Shaping a nanobody against a bacterial monooxygenase

An arginine on a strand of the target offered a binder two things at once: a backbone to hydrogen-bond with and a long side chain to lie against. Beside it, charged helical residues filled out much of the site. The target was an antibiotic biosynthesis monooxygenase from the Terrabacteria group, and the binder was a 122-residue nanobody. All structures and outcomes here were computed predictions about the interface, not measurements.

Target sequence: MMVLARIRQGDEEQFEAAYAEVTAKVAGTPGHIRDELLRPTADDDRYILLSEWENTAAFLAWEDAPIHKQTTTPLRPYWAGAVERNIHEVAYSLKEI

Starting nanobody: QVQLVETGGGLVQAGGSLRLSCAASGNSGRVKETGWYRQAPGKQRELVAAIKSSGTITYADSVQGRFTISRDNAKNAVYLQMNSLTPEDTAVYFCNAEIINAKRKYTIMEYWGQGTQVTVSS

In silico complex, binder last:
């Protein structure tokens, strides 16, 4: 799963701190694997909130539960405009990092 | 692009009523969920009421029985009837909509309005 969002100019550091607090609360959810926050480095000025799950059903179960909005609503004031959420399946992964 | 515009905010005395309206323009997809959030000064934004495409409605405990969410699909509008208001309901109220992409079922666009101020005086 990925969320693509522009962040209000000047609030990037505060947003990144809020993200860290939110992802700590998602950890341990059934089917959740890990989260990553990607900063824009090119012409596309959106952050990517990357969240890896064992399968689409596990993510959708969490997304549809009341805990999802309770946990993630603190991030919403930082968004500058419309936010896009996409789901992709991992076709290949090399785990040596 | 979808734009959300809130109206109906203002100043009201405790015990009074207000009706908020949120109009959506440019909608080209199916609404998954729409609703109202609020943020008081120095507090985190919180859910007030939401309605899913299924018709399922959720209210925050603090507003249950006093607030009523409704929608008019023909007008692409959502409403919040607020009764028995107290000073603790003072906040900026935001409209939210989650819209499913017509061609990509796993793509959702999330939109927010700019907010409307509700002030409840004692």
């Amino acid at each position: 799963m990925m969320v693509l969002a522009r962040i209000r100019q000047g609030d990037e550091e505060q947003f990144e701190a809020a993200y860290a607090e939110v992802t700590a609360k998602v950890a341990g959810t059934p089917g959740h694997i890990r989260d990553e926050l990607l900063r824009p480095t090119a012409d596309d000025d959106r952050y990517i909130l990357l969240s890896e799950w064992e399968n689409t059903a596990a993510f959708l179960a969490w997304e549809d539960a009341p805990i999802h909005k309770q946990t993630t609503t603190p991030l919403r004031p930082y968004w500058a405009g419309a936010v896009e959420r996409n789901i992709h399946e991992v076709a290949y992964s090399l785990k040596e990092i | 692009q979808v734009q959300l515009v809130e109206t109906g905010g203002g100043l009201v005395q405790a015990g009074g009523s207000l009706r908020l309206s949120c109009a959506a323009s440019g909608n080209s997809g199916r609404v998954k969920e729409t609703g109202w959030y609020r943020q008081a000064p120095g507090k985190q934004r919180e859910l007030v009421a939401a309605i899913k495409s299924s018709g399922t409605i959720t209210y925050a405990d603090s507003v249950q029985g006093r607030f009523t969410i409704s929608r008019d699909n023909a007008k692409n509008a959502v409403y919040l009837q607020m009764n028995s208001l107290t000073p603790e309901d003072t906040a900026v109220y935001f409209c939210n909509a989650e819209i499913i992409n017509a061609k990509r079922k796993y793509t959702i666009m999330e939109y927010w309005g700019q907010g409307t101020q509700v002030t409840v005086s004692s």

Residues are numbered sequentially along each chain, not by an antibody scheme. At the start, the binder's CDR3 residues 106 to 111 ran along the target's strand, with I108 pairing backbones with that arginine, target R85, and E110 with target V83. Binder K32, E98 and E110 formed salt bridges with target D64, K69 and R76 respectively, while the framework rested on a helix. Each mutant was made by editing the template, meaning the best nanobody so far.

The K32Y/K52L/E98K/Y106G mutant was predicted to bind far less tightly than the template, and could not be reliably placed on the target. It removed the salt bridges to target D64 and K69, along with the ring that lay against target T56 and I87.

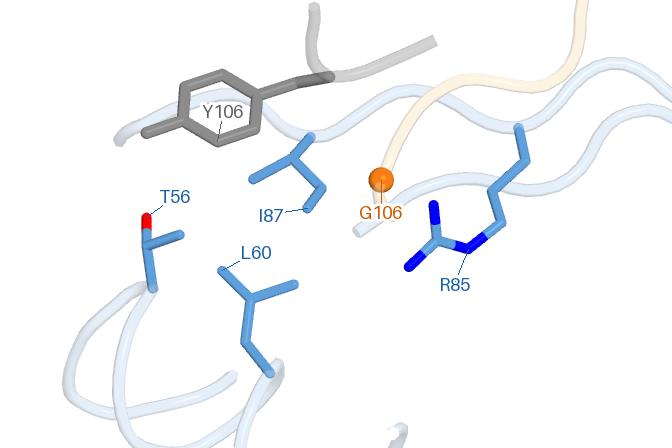
Y106G is shown near target T56, L60, R85 and I87, with the old side chain gray, the new residue orange and the target's residues blue. Here and below, any dashes link polar atoms that lie close in one sampled model; a bond that most other predictions lack is treated as absent in the text.

According to the structural model, K52Y/Y106W/T107R/Y111F greatly decreased binding. No trustworthy complex emerged. Binder T107 had hydrogen-bonded to target N86, and the larger residues may have crowded this stretch of strand.

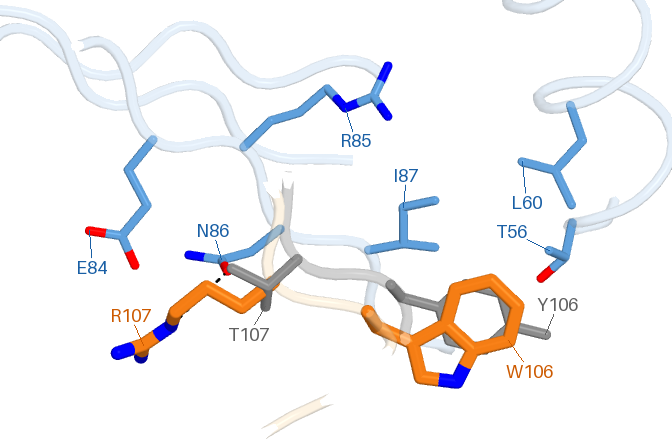
Y106W and T107R are shown with target T56, L60 and E84 to I87.

Scoring placed T107I/I108L/M109L/E110R far below the template, with its binding position unresolved. The edit at 110 turned the acidic partner of target R76 into another arginine, plausibly replacing attraction with repulsion, though three neighbours changed too.

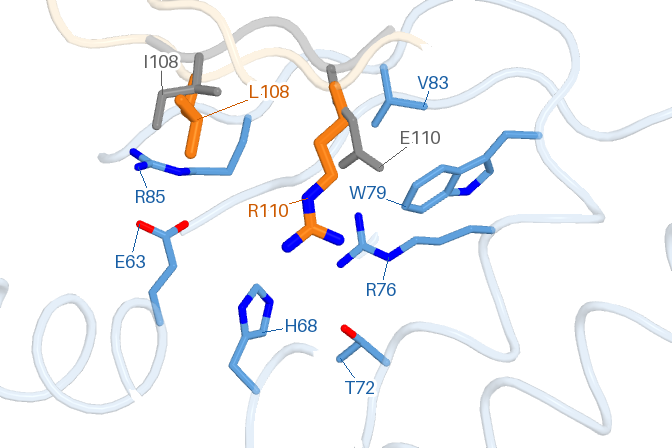
E110R and I108L are laid onto the template's pose near target R76, W79, V83 and R85.

With E98L/I108L/M109T/Y111I, the binder's predicted hold was looser. The new arrangement was uncertain, but leucine could not keep the salt bridge to target K69, and threonine offered less surface than methionine to target V83 and E84.

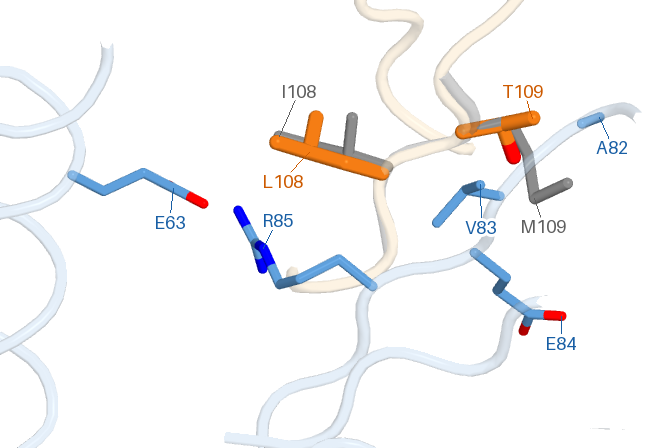
I108L and M109T are shown with target E63 and A82 to R85.

E33D/K103R amounted to a neutral change in the prediction. In CDR1, E33 had only grazed target K69, whereas D33 formed a salt bridge with it. The aspartate also sat near the like-charged target D64, which may have cancelled the gain. Binder position 103 made no lasting contact either way.

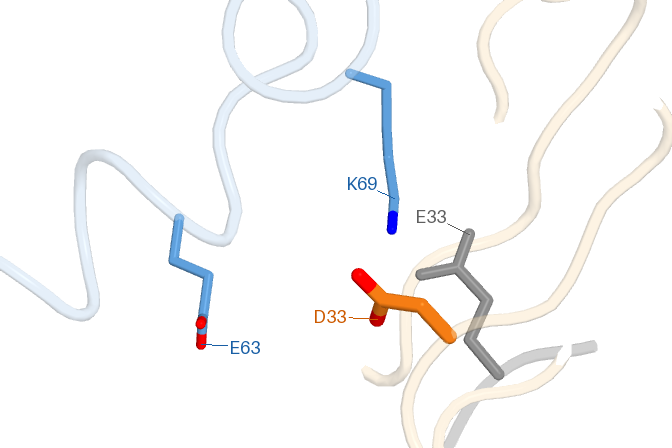
E33D is shown with target E63 and K69.

The E33F mutant was expected to bind more tightly than the template. The ring lay against target K69, and binder E98 gained a second salt bridge, to target R76. Lysine has a long hydrocarbon stem, and covering it may have suited this spot better than either acid did. This mutant became the template.

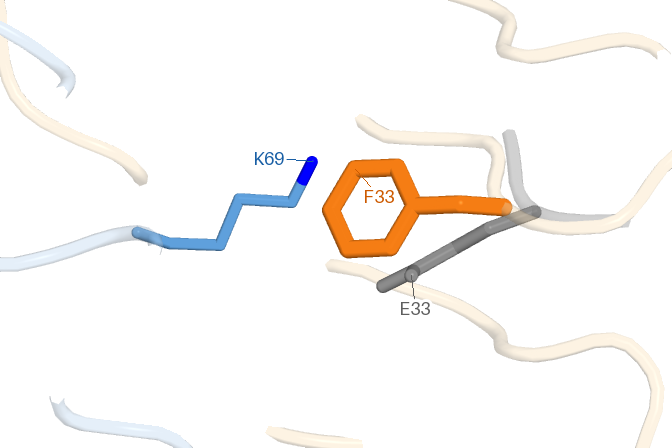
E33F is shown beside target K69.

In the model, K32R/I108E/E110M/Y111H sharply decreased binding and left no dependable fit. In the template, binder E110 had both bridged to target R76 and hydrogen-bonded to target W79, roles for which methionine was poorly equipped. I108E also put a charge where hydrocarbon had rested on target R85.

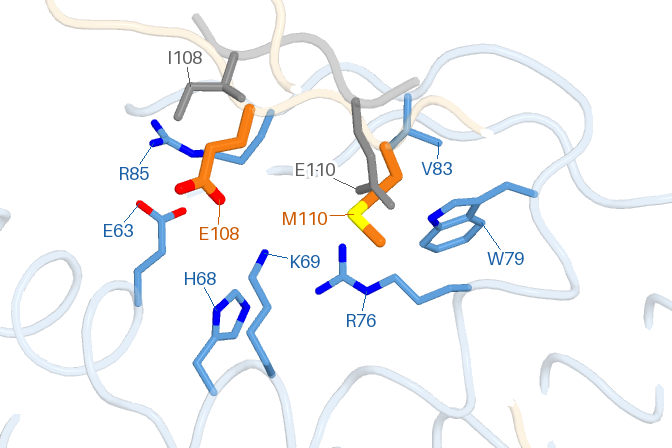
E110M and I108E are laid onto the template's pose near target E63, R76, W79 and R85.

Computed scoring put K32G/Y106L below the template. Leucine kept the tyrosine's contacts with target R85 and I87, but glycine gave up salt bridges to target E63 and D64, making it the likelier cause. The links from binder E98 to target R76 and from binder E110 to target W79 also disappeared.

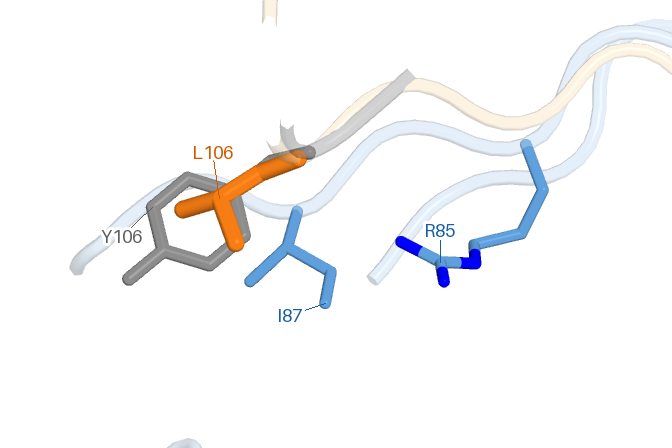
Y106L is shown with target R85 and I87.

I108F made the predicted hold far looser. Isoleucine had lain against target R85, and with phenylalanine no convincing complex formed. The ring may have been hard to accommodate in this template, but there were no new contacts to confirm that.

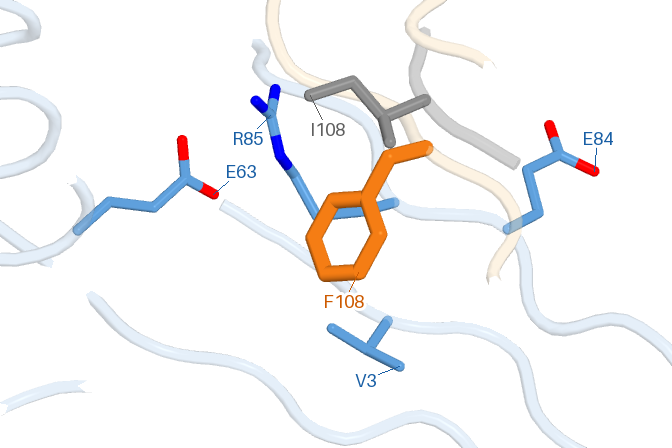
I108F is laid onto the template's pose near target V3, E63, E84 and R85.

Y106T/T107W/I108E/M109L was a large predicted setback, and its placement was unclear. It replaced four consecutive side chains that had lined the target from V83 to I87, so no single edit could be blamed.

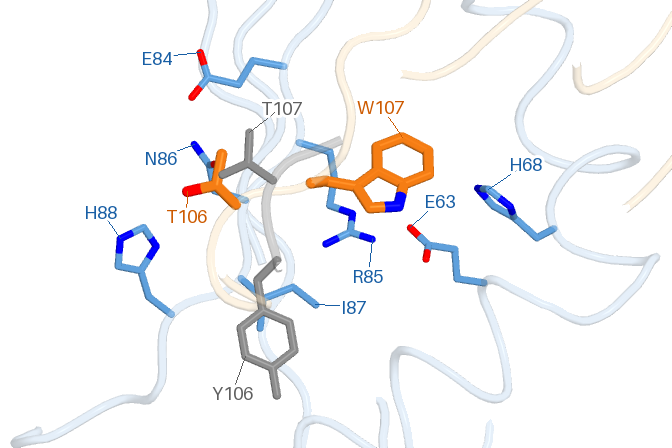
T107W and Y106T are laid onto the template's pose near target E84 to H88.

The K52A/E98Q mutant was expected to bind much less tightly, and found no reliable position. K52 in CDR2 had hydrogen-bonded to the backbone of target D64, while E98 had bridged target K69 and R76. Glutamine kept glutamate's shape without its charge, suggesting that the charge mattered, although K52A may have contributed.

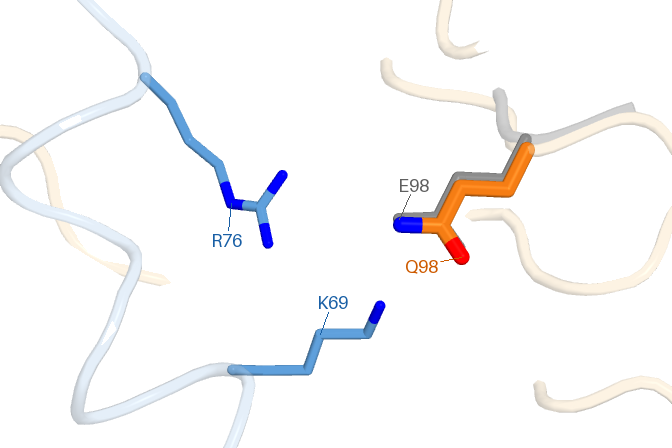
E98Q is shown with target K69 and R76.

According to the structural model, K52Y/I108F increased binding. F108 kept the backbone pairing with target R85 and lay against both R85 and target E63, while Y52 traded the lysine's hydrogen bond for glancing contact with target D64, P66 and K69. Binder Y106 gained a backbone pairing with target I87, and binder Y37 and M109 reached target R76 and A82 respectively. Since I108F alone had fared badly, the ring apparently depended on K52Y, for reasons the contacts did not reveal. Both edits entered the template.

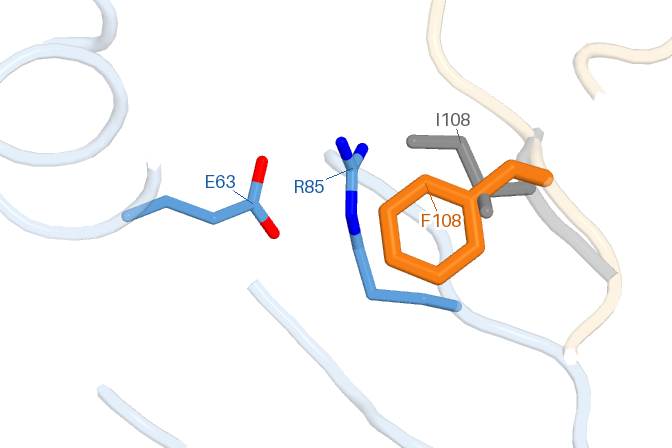
I108F is shown with target E63 and R85.

Scoring left K103R about level with the template. Neither lysine nor arginine at this CDR3 position engaged the target consistently.

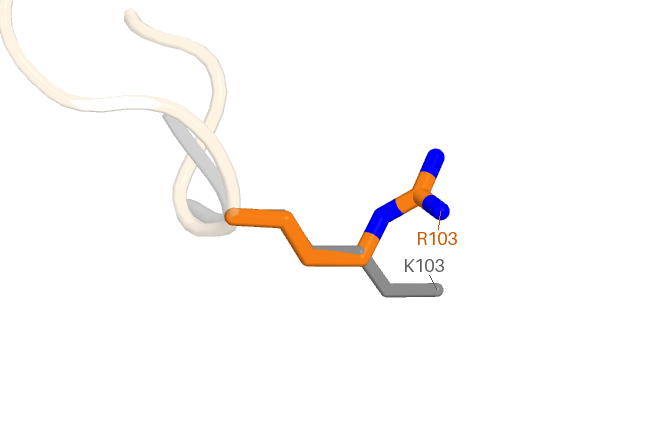
K103R is shown with no target residue close enough to draw.

With K105R/T107D, the modelled hold was neither clearly tighter nor looser. Position 105 stayed out of the interface. D107 rested on target N86 instead of hydrogen-bonding to it, and bonded to the backbone of target I87, while binder Y106 lost its own backbone bond there.

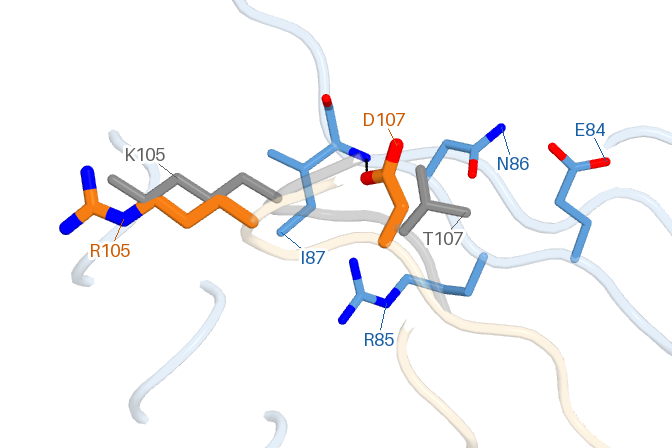
T107D and K105R are shown with target E84 to I87.

F33L/E98D/Y106H/F108M came out as a large computed setback. L33 still touched target K69, but the shorter D98 no longer reached target R76, H106 lost target T56, and M108 lost target E63. These smaller side chains seemed to thin the interface, despite new contacts from binder T58 and E110.

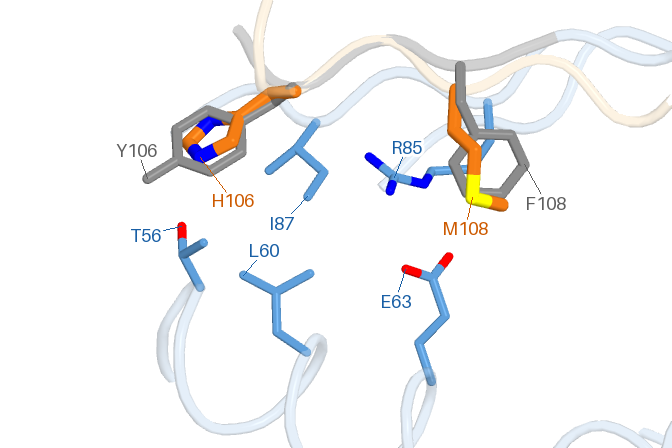
Y106H and F108M are shown with target T56, L60, E63, R85 and I87.

The F33L/Y106R/T107A/E110Y mutant was predicted to bind far less tightly, with no credible docked arrangement. Among other losses, it removed the acid that served target R76 and W79 and the hydroxyl available to target N86.

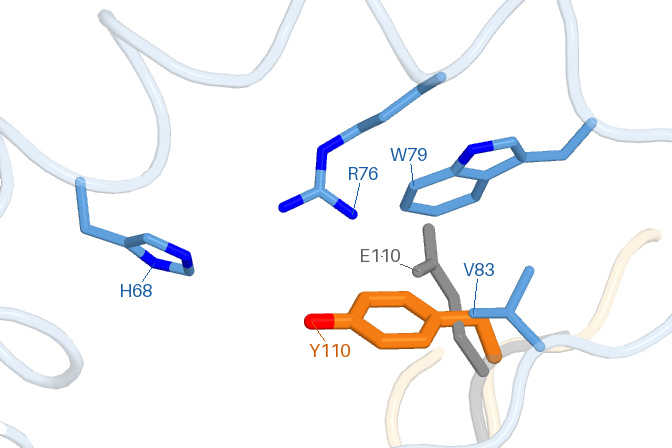
E110Y is shown with target H68, R76, W79 and V83.

In the model, T107D alone left binding essentially unaffected. Again the aspartate gained a bond to the backbone of target I87 as binder Y106 lost one, apparently an even trade. Added contacts with target L60 and V83 brought no clear benefit.

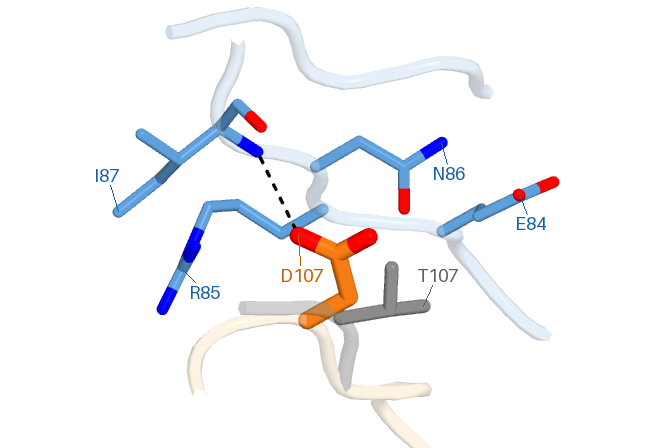
T107D is shown with target E84, R85, N86 and I87.

Scoring placed Y106H far below the template. Histidine kept its contacts with target I87 but lost the contact with target T56 and the backbone hydrogen bond to target R85. Losing that bond may have loosened the binder's register along the strand.

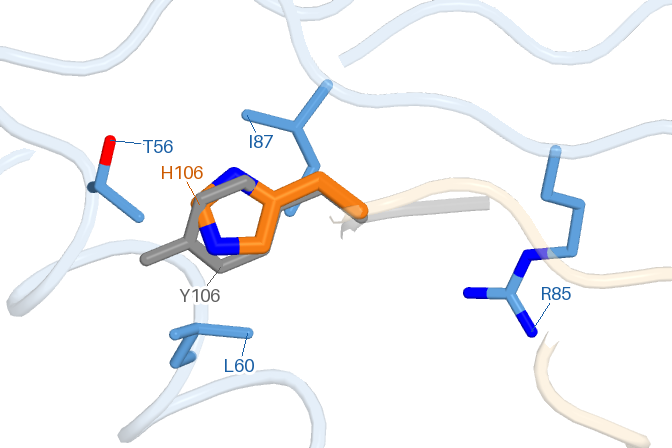
Y106H is shown with target T56, L60, R85 and I87.

I100Y/K103R/Y106N/T107D made the predicted hold tighter. N106 gave up target T56 and I87 but, unlike the lone histidine edit, kept the backbone hydrogen bond to target R85. D107 touched target N86 and bonded to the backbone of target I87, perhaps covering for its neighbour. Positions 100 and 103 made no lasting contact, and binder K32 no longer sat near the like-charged target R85. The contacts explained the gain only partly, and no edit could be credited alone. All four were carried forward.

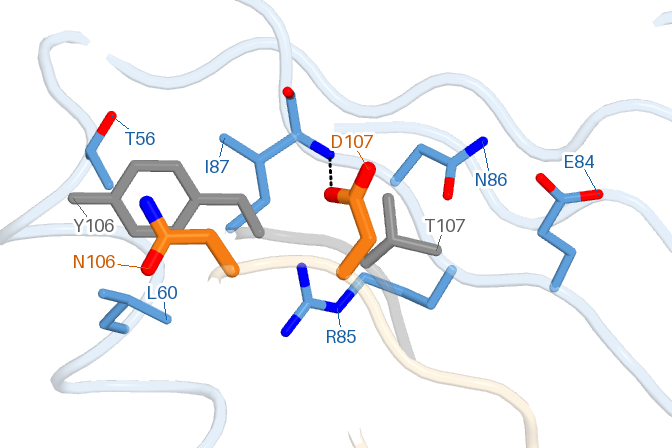
Y106N and T107D are shown with target T56, L60 and E84 to I87.

This last mutant was the best overall, differing from the start by E33F/K52Y/I100Y/K103R/Y106N/T107D/I108F. It ranked far above the starting nanobody, and its interface was predicted with moderate confidence.

Final nanobody: QVQLVETGGGLVQAGGSLRLSCAASGNSGRVKFTGWYRQAPGKQRELVAAIYSSGTITYADSVQGRFTISRDNAKNAVYLQMNSLTPEDTAVYFCNAEIYNARRKNDFMEYWGQGTQVTVSS

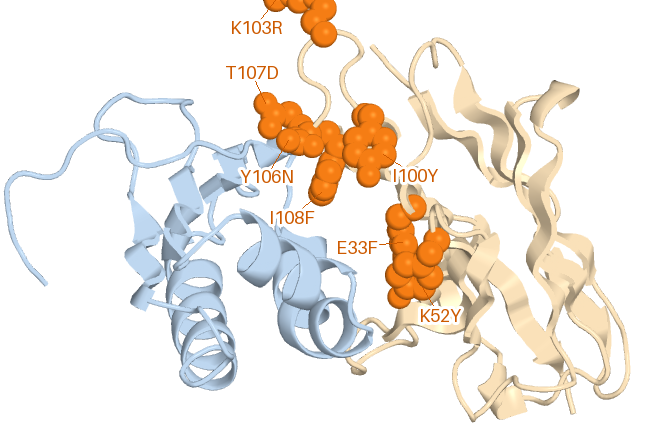
The whole final complex is shown with the target pale blue, the binder pale orange and the side chains that differ from the start as orange spheres.

The predictions favored a CDR3 laid along the target's strand, with backbone hydrogen bonds from binder positions 106 and 108 to target R85 and from 110 to target V83. Binder M109 and Y111 covered that strand, and framework Y37, R45 and W112 covered the nearby helix. They also favored matched charges: lysine at 32 for target E63 and D64, glutamate at 98 for target K69, and glutamate at 110 for target R76 and W79. Every mutant that altered one of these three fared worse, though always alongside other edits.

Aromatic rings were favored at binder position 33, against target K69, and at 108, against target E63 and R85, the latter only with tyrosine at 52. Position 106 did well with tyrosine, or with asparagine alongside D107, Y100 and R103, while swapping lysine for arginine at 103 or 105 mattered little. The predictions argued against histidine at 106, against removing or reversing the paired charges, and against rewriting most of the strand-facing stretch at once.